# Side-chain replacements in a nanobody against a HEAT repeat protein

The target was a HEAT repeat domain-containing protein from Thermomonosporaceae, and the binder was a 126-residue nanobody.

Target sequence: MPEPRFARALERMRSQDPAEREKGFDFLREHADSYVDDLITAFTQEPDPDFRCLLLELIAEARDPRALPVLTRHLDTPDPDDPLQFWAVRGLEMLDTPEAHRALTQARAQGLIL

Starting binder sequence: QVQLVESGGGLVQAGGSLRLSCAASGRTFGIGAMGWYRQAPGKQRELVAAINKFGTINYGDFVKGRFTISRGNAKNTVYLQMNSLSVEDTAVYYCAAAYGAKAVGSLGDPDAYDYWGQGTQVTVSS

The predicted pose of the binder on its target:
Amino acid sequence: MPEPRFARALERMRSQDPAEREKGFDFLREHADSYVDDLITAFTQEPDPDFRCLLLELIAEARDPRALPVLTRHLDTPDPDDPLQFWAVRGLEMLDTPEAHRALTQARAQGLIL
Amino acid sequence: QVQLVESGGGLVQAGGSLRLSCAASGRTFGIGAMGWYRQAPGKQRELVAAINKFGTINYGDFVKGRFTISRGNAKNTVYLQMNSLSVEDTAVYYCAAAYGAKAVGSLGDPDAYDYWGQGTQVTVSS
């Protein structure tokens, strides 16, 4: 179940008011390390491509090893211009763990990323 | 790598209007903020206008009301509509872009921007 403050921040990110969207995003960015599992669950369930990109940015910003599987999964895409691939690569770089480095090295060896 | 190409600069009479465009190319997917800065001879570079991926806008105090920033449909292009130009607006105008969504307090900070265009000259004659 999503934590209530998390759910409210997500609702703000969907607002028609740009100031409300930014407040929701900034709250989650400031607290991303507290909501890693919630962010990953929300991302997995989100159908809108633009909103998925915002969630993956927040997951990358959390710099938490729990994100390794979701970031690694998005290294393999048929579209090299995929915005999710960008945040997958950047998120693994920011994690800077041996596991993240191996995932990047393997993806480069397979020709999935540069 | 992101490349920023400005266009629309030139010579205009005081009271006139210009529309600047900036197009980003390359690895643009992570860009979450774009904006315009200007630098006149002998002055420091200053914020003109910036917009983030949420549509939140920050204008420099000197341009509020005369200039309007907007994003193009492709989201990799920003425009600056400049109306009621005066001689004091003469400067080189630079496009800037940053990765990630920027909070309102960071939109005006030139150090928050990762990429800069080469600039386009705007000259306002009396």
């Amino acid at each position: 179940m999503p934590e209530p403050r998390f759910a409210r921040a997500l609702e703000r990110m969907r607002s028609q008011d740009p100031a409300e969207r930014e407040k929701g995003f900034d709250f989650l960015r400031e607290h991303a390390d507290s909501y890693v599992d919630d962010l990953i669950t929300a991302f997995t369930q989100e159908p809108d491509p633009d909103f998925r990109c915002l969630l993956l940015e927040l997951i990358a910003e959390a710099r938490d090893p729990r994100a390794l599987p979701v970031l690694t999964r998005h290294l393999d895409t048929p579209d090299p211009d995929d915005p999710l691939q960008f945040w997958a690569v950047r998120g693994l770089e920011m994690l800077d763990t041996p596991e993240a480095h191996r995932a990047l090295t393997q993806a480069r060896a397979q020709g999935l990323i540069l | 790598q992101v490349q920023l190409v400005e266009s629309g600069g030139g010579l205009v009479q005081a009271g006139g209007s210009l529309r600047l465009s900036c197009a980003a190319s390359g690895r643009t997917f992570g860009i979450g903020a774009m904006g315009w800065y200007r630098q006149a001879p002998g002055k420091q570079r200053e914020l003109v206008a910036a917009i983030n991926k949420f549509g939140t806008i920050n204008y420099g105090d000197f341009v509020k009301g005369r200039f309007t920033i907007s994003r193009g449909n492709a989201k990799n292009t920003v425009y600056l509509q400049m109306n009621s130009l005066s001689v004091e607006d003469t400067a080189v105008y630079y496009c800037a872009a940053a990765y990630g969504a920027k909070a309102v307090g960071s939109l005006g900070d030139p150090d928050a921007y990762d990429y800069w265009g080469q600039g386009t000259q705007v000259t306002v004659s009396s």

The site was mostly helical. It combined acidic target residues (Glu22, Asp26, Glu57), basic ones (Arg21, Arg29, Arg90) and hydrophobic ones (Phe25, Leu54, Phe86, Trp87), with Asp81 in a loop. Numbering is sequential along each chain and follows no antibody scheme.

Every structure and every verdict on binding came from prediction rather than measurement. Each variant was compared with its parent, the best design up to that point.

## Glycine 100 to arginine, valine 104 to tyrosine

Basically, these CDR3 replacements left predicted binding about where it was. Arg100 formed a salt bridge with target Glu61 and packed against Trp87, but Tyr104 gave up valine's packing and backbone hydrogen bond with target Glu22. The pose shifted, adding hydrogen bonds from binder Arg27 while breaking contacts at binder Lys53. Gains and losses apparently cancelled, and the parent was kept.

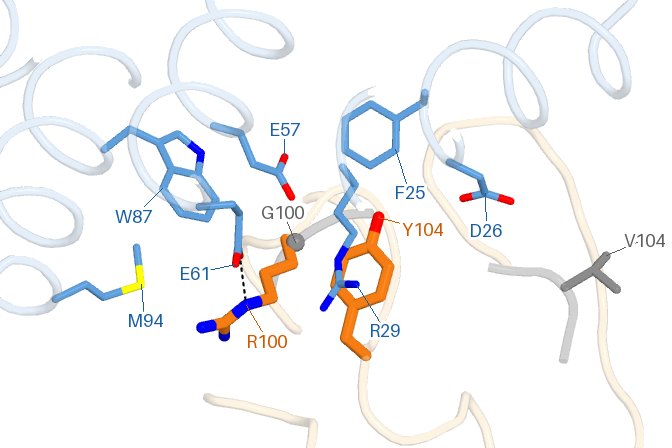
Glycine 100 to arginine and valine 104 to tyrosine near target Asp26, Glu61 and Trp87, with old side chains gray, new ones orange and target residues blue. Each close-up shows one of several predicted models, with close polar atoms joined by dashes; the text counts only contacts that most of the models share.

## Phenylalanine 29 to tryptophan, alanine 103 to tyrosine

With these replacements installed, the nanobody was predicted to be an inferior binder. In the parent, CDR1's Phe29 rested on target Asp81 and Pro83, while CDR3's Ala103 grazed the target. The larger rings may not have fitted, but the variant had no reliable pose to show this.

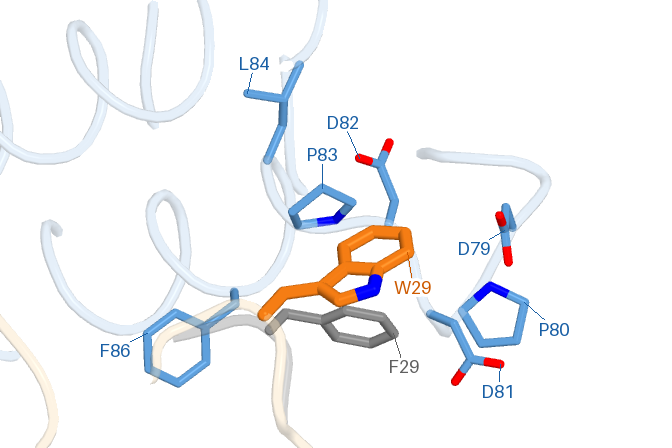
Phenylalanine 29 to tryptophan, overlaid on the parent's pose near target Asp81 and Pro83.

## Arginine 27 to tyrosine, glycine 55 to tyrosine

Tyrosines went into CDR1 and CDR2, and computed affinity worsened. Neither original residue had held a steady contact, and the variant could not be placed with confidence, so contacts did not explain the loss.

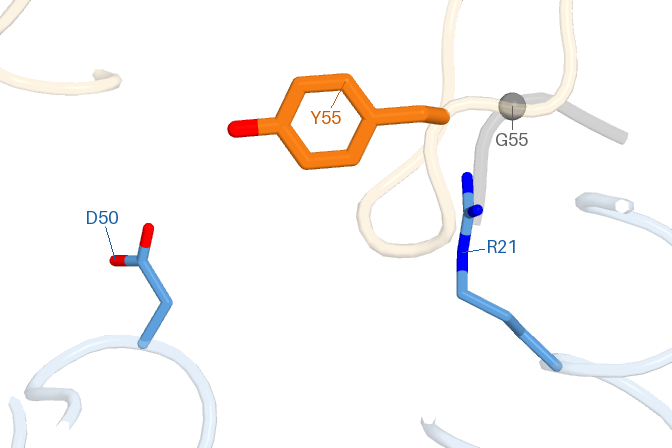
Glycine 55 to tyrosine, with target Arg21 and Asp50.

## Phenylalanine 29 to alanine, phenylalanine 54 to leucine

The Ala29 and Leu54 form of the binder was predicted to grip more tightly, and it became the parent. Ala29 still lay against target Asp81 but no longer against Pro83. In CDR2, leucine kept the backbone hydrogen bond to target Arg21 and the packing with target Phe25 and Leu54, while shedding packing with Arg21 and Glu22. Binder Asn52 lost its hydrogen bond to target Glu22.

These losses did not explain the gain. Smaller side chains may have seated more easily, though neither replacement was tested alone.

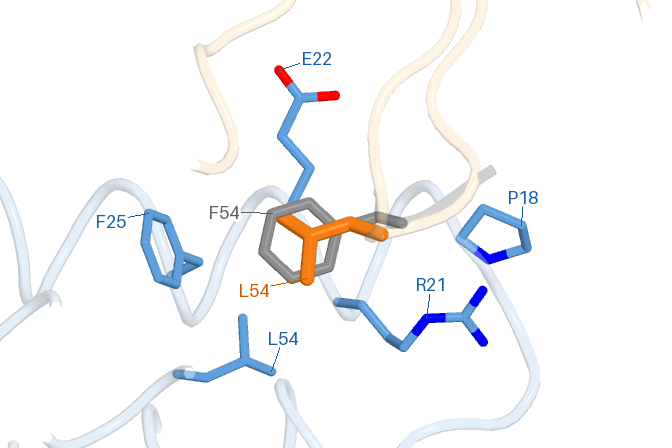
Phenylalanine 54 to leucine, with target Arg21, Glu22, Phe25 and Leu54.

## Alanine 103 to arginine

This CDR3 change made the modelled hold neither tighter nor looser, and it was set aside. Like alanine, arginine only brushed target Glu22, Asp26 and Arg29, now also reaching Glu30. A positive charge near acidic residues did not guarantee a salt bridge.

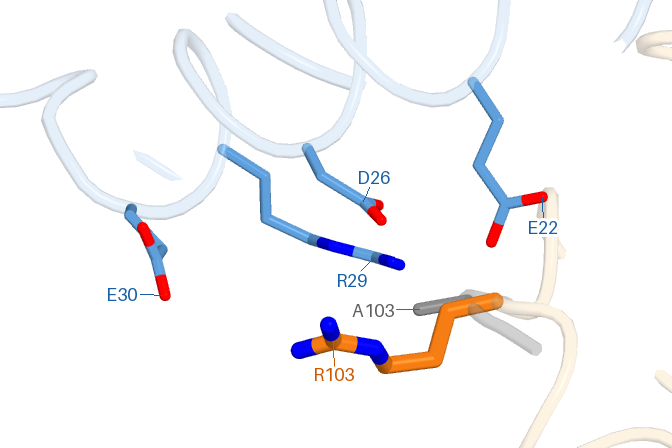
Alanine 103 to arginine, with target Glu22, Asp26, Arg29 and Glu30.

## Lysine 53 to glycine

This CDR2 replacement pushed predicted binding upward and was carried forward. Lysine had packed against target Leu54 and formed a salt bridge with Glu57, whereas glycine made no lasting contact. However, binder Asn52 recovered its hydrogen bond to target Glu22, and binder Leu54 gained packing with target Arg21 and Glu22. Removing the side chain probably let the loop settle, which outweighed the salt bridge.

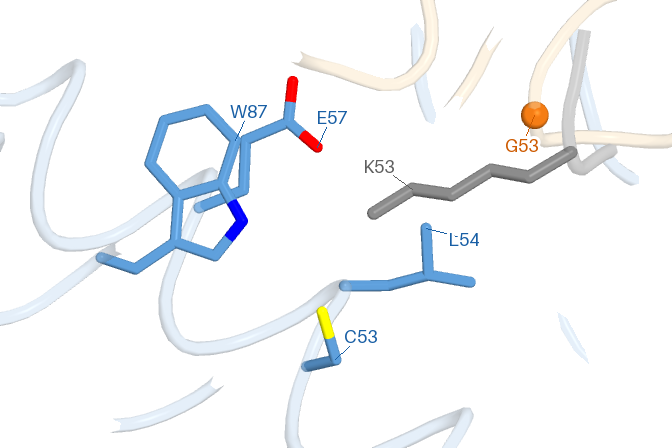
Lysine 53 to glycine, with target Leu54, Glu57 and Trp87.

## Asparagine 52 to serine, alanine 103 to arginine

With this pair installed, the nanobody was modelled as a superior binder and became the parent. Ser52 lost asparagine's hydrogen bond to target Glu22. Arg103 now lay along target Glu22 and Asp26 and formed a salt bridge with Asp26, despite the nearby positive charge of target Arg29. Binder Thr56 traded a hydrogen bond to the backbone of target Pro18 for packing with Pro18 and Glu22.

Arginine alone had made no difference earlier, so the smaller residues at 52 and 53 may have helped it engage. Serine's own share remained unknown.

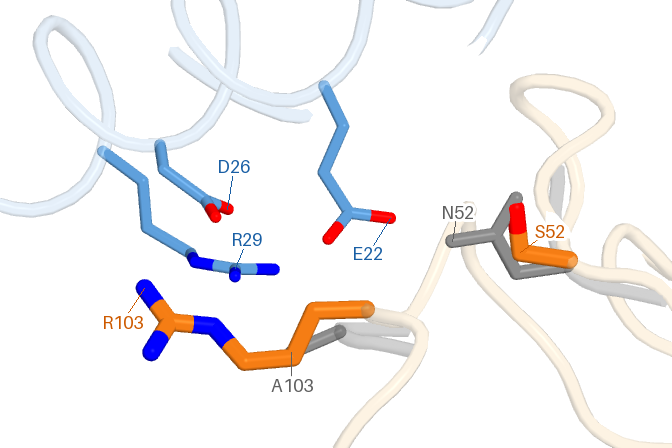
Asparagine 52 to serine and alanine 103 to arginine, with target Glu22, Asp26 and Arg29.

## Arginine 27 to tyrosine, glycine 30 to isoleucine

After these CDR1 replacements, predicted affinity worsened sharply. Where the old residues had made only glancing contact, Tyr27 packed against target Asp81 and Ile30 against target Phe86. Binder Tyr99 also gained a hydrogen bond to target Arg90. The added contacts did not account for the decline, though the loop may have needed glycine's backbone freedom.

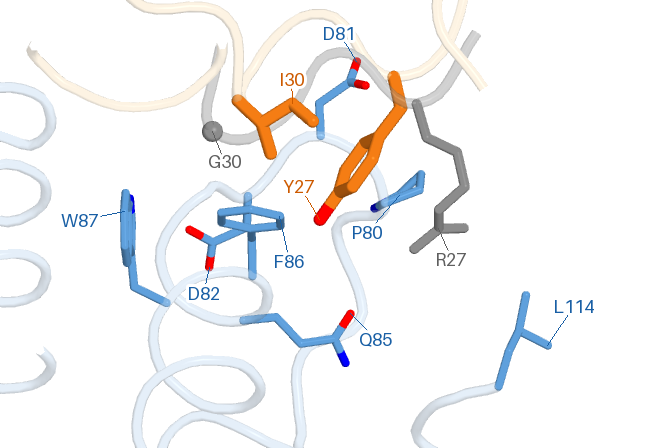
Arginine 27 to tyrosine and glycine 30 to isoleucine, with target Asp81, Phe86 and Trp87.

## Tyrosine 99 to glutamate, lysine 102 to glycine

The form with these CDR3 replacements was predicted to grip far less tightly. Glu99 kept tyrosine's contact with target Phe86 and added a salt bridge to Arg90. Gly102 made a backbone hydrogen bond to target Arg29, which lysine had hardly touched. These contacts looked favorable, so the cost may have lain elsewhere, perhaps in a floppier loop or a more negative charge near an acidic site.

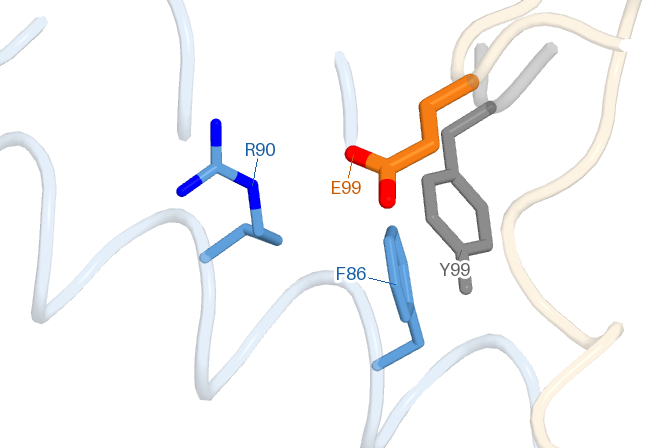
Tyrosine 99 to glutamate, with target Phe86 and Arg90.

## Serine 52 to aspartate, leucine 54 to arginine

The effect of these CDR2 changes on the computed hold was to make it much looser. No dependable pose emerged. Judging from the parent, aspartate could have repelled target Glu22, while arginine would have put charge beside target Arg21 and the hydrophobic Phe25 and Leu54.

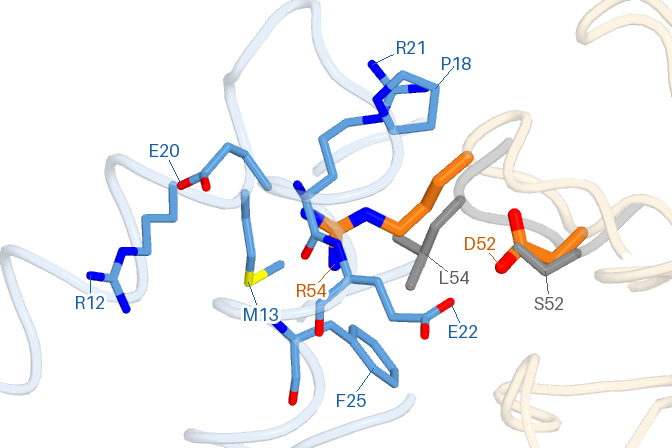
Serine 52 to aspartate and leucine 54 to arginine, overlaid on the parent's pose near target Arg21, Glu22 and Phe25.

## Valine 104 to serine

Basically, this CDR3 replacement moved predicted binding nowhere, and valine stayed. Serine preserved the backbone hydrogen bond to target Glu22 and exchanged valine's packing for another hydrogen bond to that residue. The trade appeared roughly even.

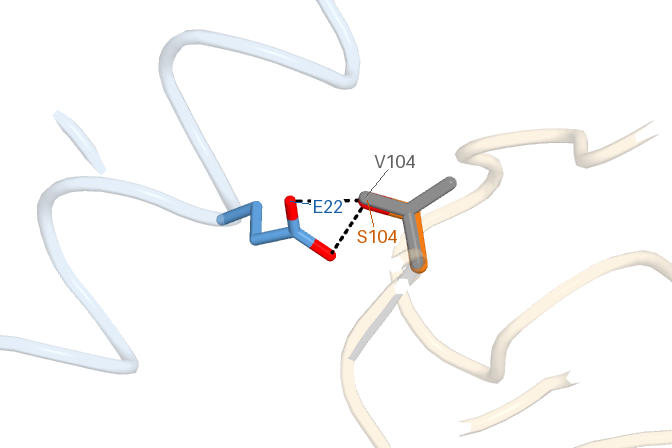
Valine 104 to serine, with target Glu22.

## Glycine 55 to isoleucine, valine 104 to isoleucine

With both isoleucines installed, the nanobody was expected to be a far inferior binder, and its pose was uncertain. In the parent, Gly55 skimmed target Pro18 and Arg21, and Val104 sat against target Glu22. A branched side chain may have crowded or strained CDR2, although a cost at 104 could not be excluded.

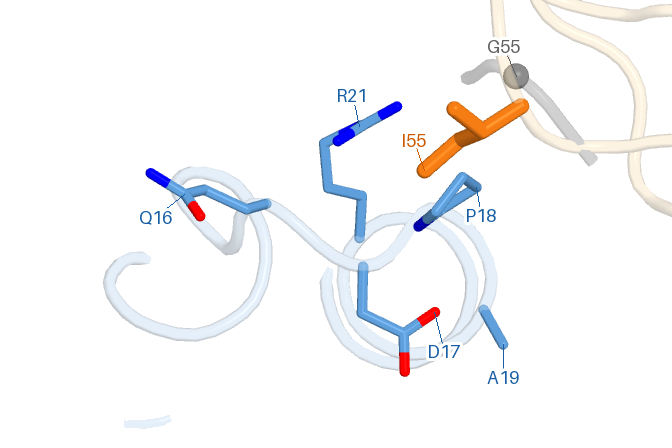
Glycine 55 to isoleucine, overlaid on the parent's pose near target Pro18 and Arg21.

## Alanine 29 to isoleucine, glycine 30 to methionine

Two larger residues went into CDR1, and modelled affinity worsened greatly. Ile29 retained alanine's packing with target Pro83 but lost Asp81, while Met30 settled against target Phe86, which glycine had only grazed. Again, filling position 30 accompanied a large loss, suggesting that this stretch preferred small residues.

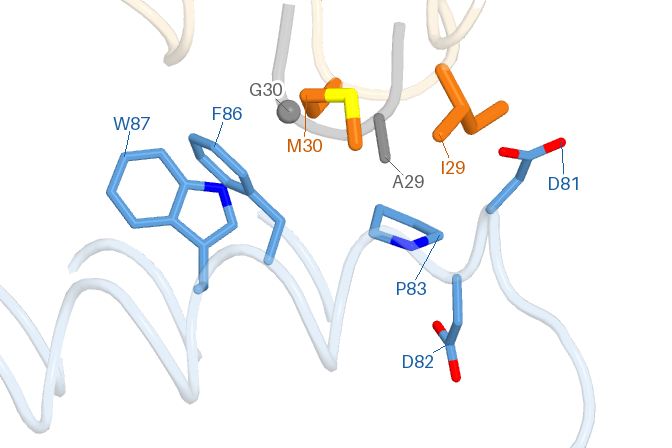
Alanine 29 to isoleucine and glycine 30 to methionine, with target Asp81, Pro83 and Phe86.

## Methionine 34 to tyrosine, tyrosine 99 to glutamate

This form was predicted to grip about as tightly as the parent, which was retained. Neither residue at CDR1 position 34 engaged the target. Glu99 again met target Phe86 and paired with Arg90, while binder Val104 lost its packing with target Glu22. Glutamate's tolerance here pointed toward lysine 102 to glycine, alone or in combination, as the source of the earlier large loss, unless Tyr34 was compensating.

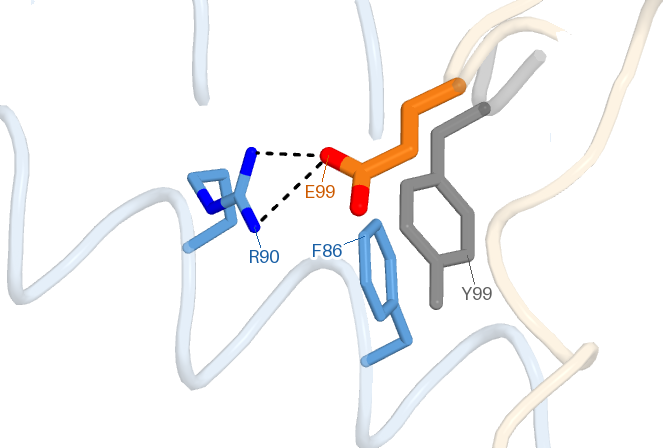
Tyrosine 99 to glutamate beside target Phe86 and Arg90.

## Glycine 55 to arginine

This single CDR2 change loosened the predicted hold. Where glycine had made light contact, arginine brought a positive charge close to target Arg21. Neighboring binder Thr56 lost both its hydrogen bond and its packing with target Glu22. Repulsion may have contributed, but uncharged tyrosine and isoleucine at 55 had also appeared in poorer variants, so bulk or lost flexibility was the more general explanation.

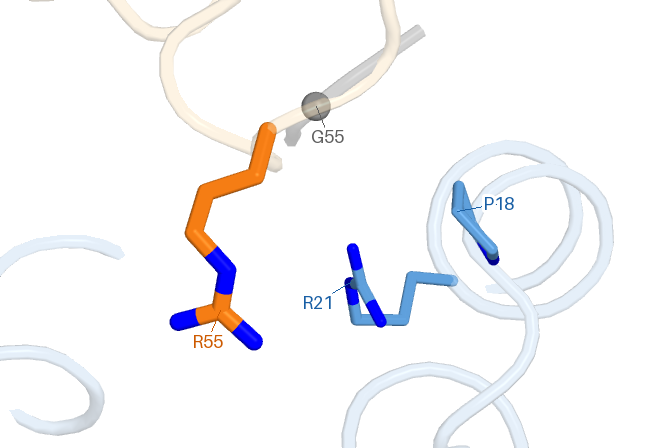
Glycine 55 to arginine, with target Pro18 and Arg21.

## Tyrosine 99 to glutamate, arginine 103 to alanine

Together, these CDR3 replacements pushed computed binding downward. Glu99 kept the packing with target Phe86 and paired with Arg90, but Ala103 lost arginine's packing and its salt bridge to target Asp26. Binder Thr56 also lost its hydrogen bond to target Glu22. Since Glu99 had once been tolerated, removing arginine was the likelier cause, though it was not isolated.

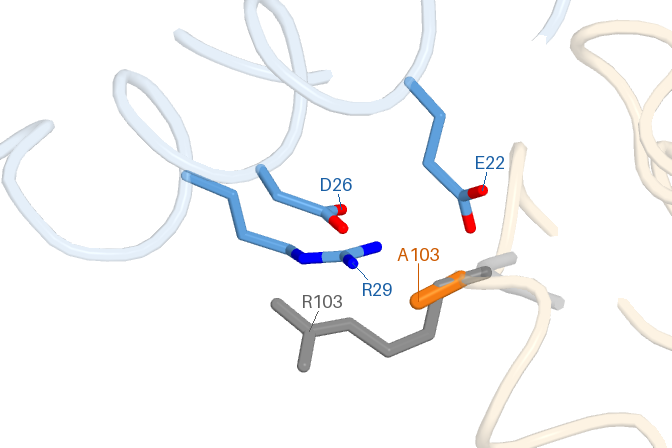
Arginine 103 to alanine, with target Glu22, Asp26 and Arg29.

## The best design and what the predictions favored

The best design carried phenylalanine 29 to alanine, asparagine 52 to serine, lysine 53 to glycine, phenylalanine 54 to leucine and alanine 103 to arginine. It was predicted to bind far better than the start, with a confidently modelled interface.

Final binder sequence: QVQLVESGGGLVQAGGSLRLSCAASGRTAGIGAMGWYRQAPGKQRELVAAISGLGTINYGDFVKGRFTISRGNAKNTVYLQMNSLSVEDTAVYYCAAAYGAKRVGSLGDPDAYDYWGQGTQVTVSS

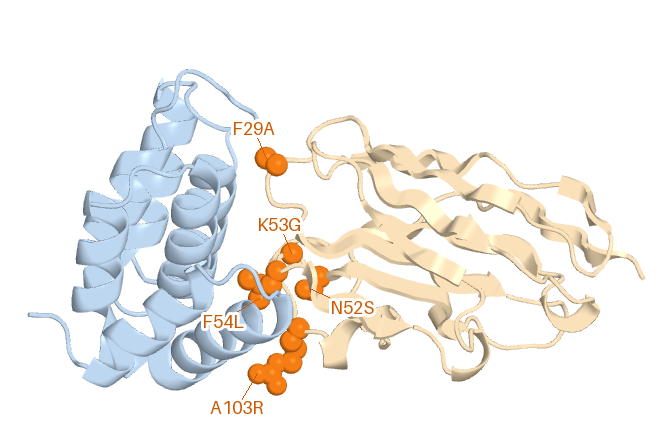
The whole final complex, with the target pale blue, the binder pale orange and side chains that differ from the start as orange spheres.

The predictions favored a compact CDR2: small residues at 52 and 53, leucine at 54 against target Phe25 and Leu54, glycine at 55, and threonine at 56 hydrogen bonding to target Glu22. In that setting, they favored arginine at CDR3 position 103, paired with target Asp26. Binder Ala101 and Val104 supplied backbone hydrogen bonds to target Glu57 and Glu22 respectively, and serine served about equally at 104. Binder Tyr99 covered target Phe86, and a small Ala29 rested on target Asp81 and Pro83.

The predictions disfavored arginine at binder position 55. On the less certain evidence of paired replacements, they also disfavored bulk at 29, 30 and 55, aspartate at 52 with arginine at 54, and glycine at 102. Added contacts alone were a poor guide, since room for the loops to settle appeared to matter more.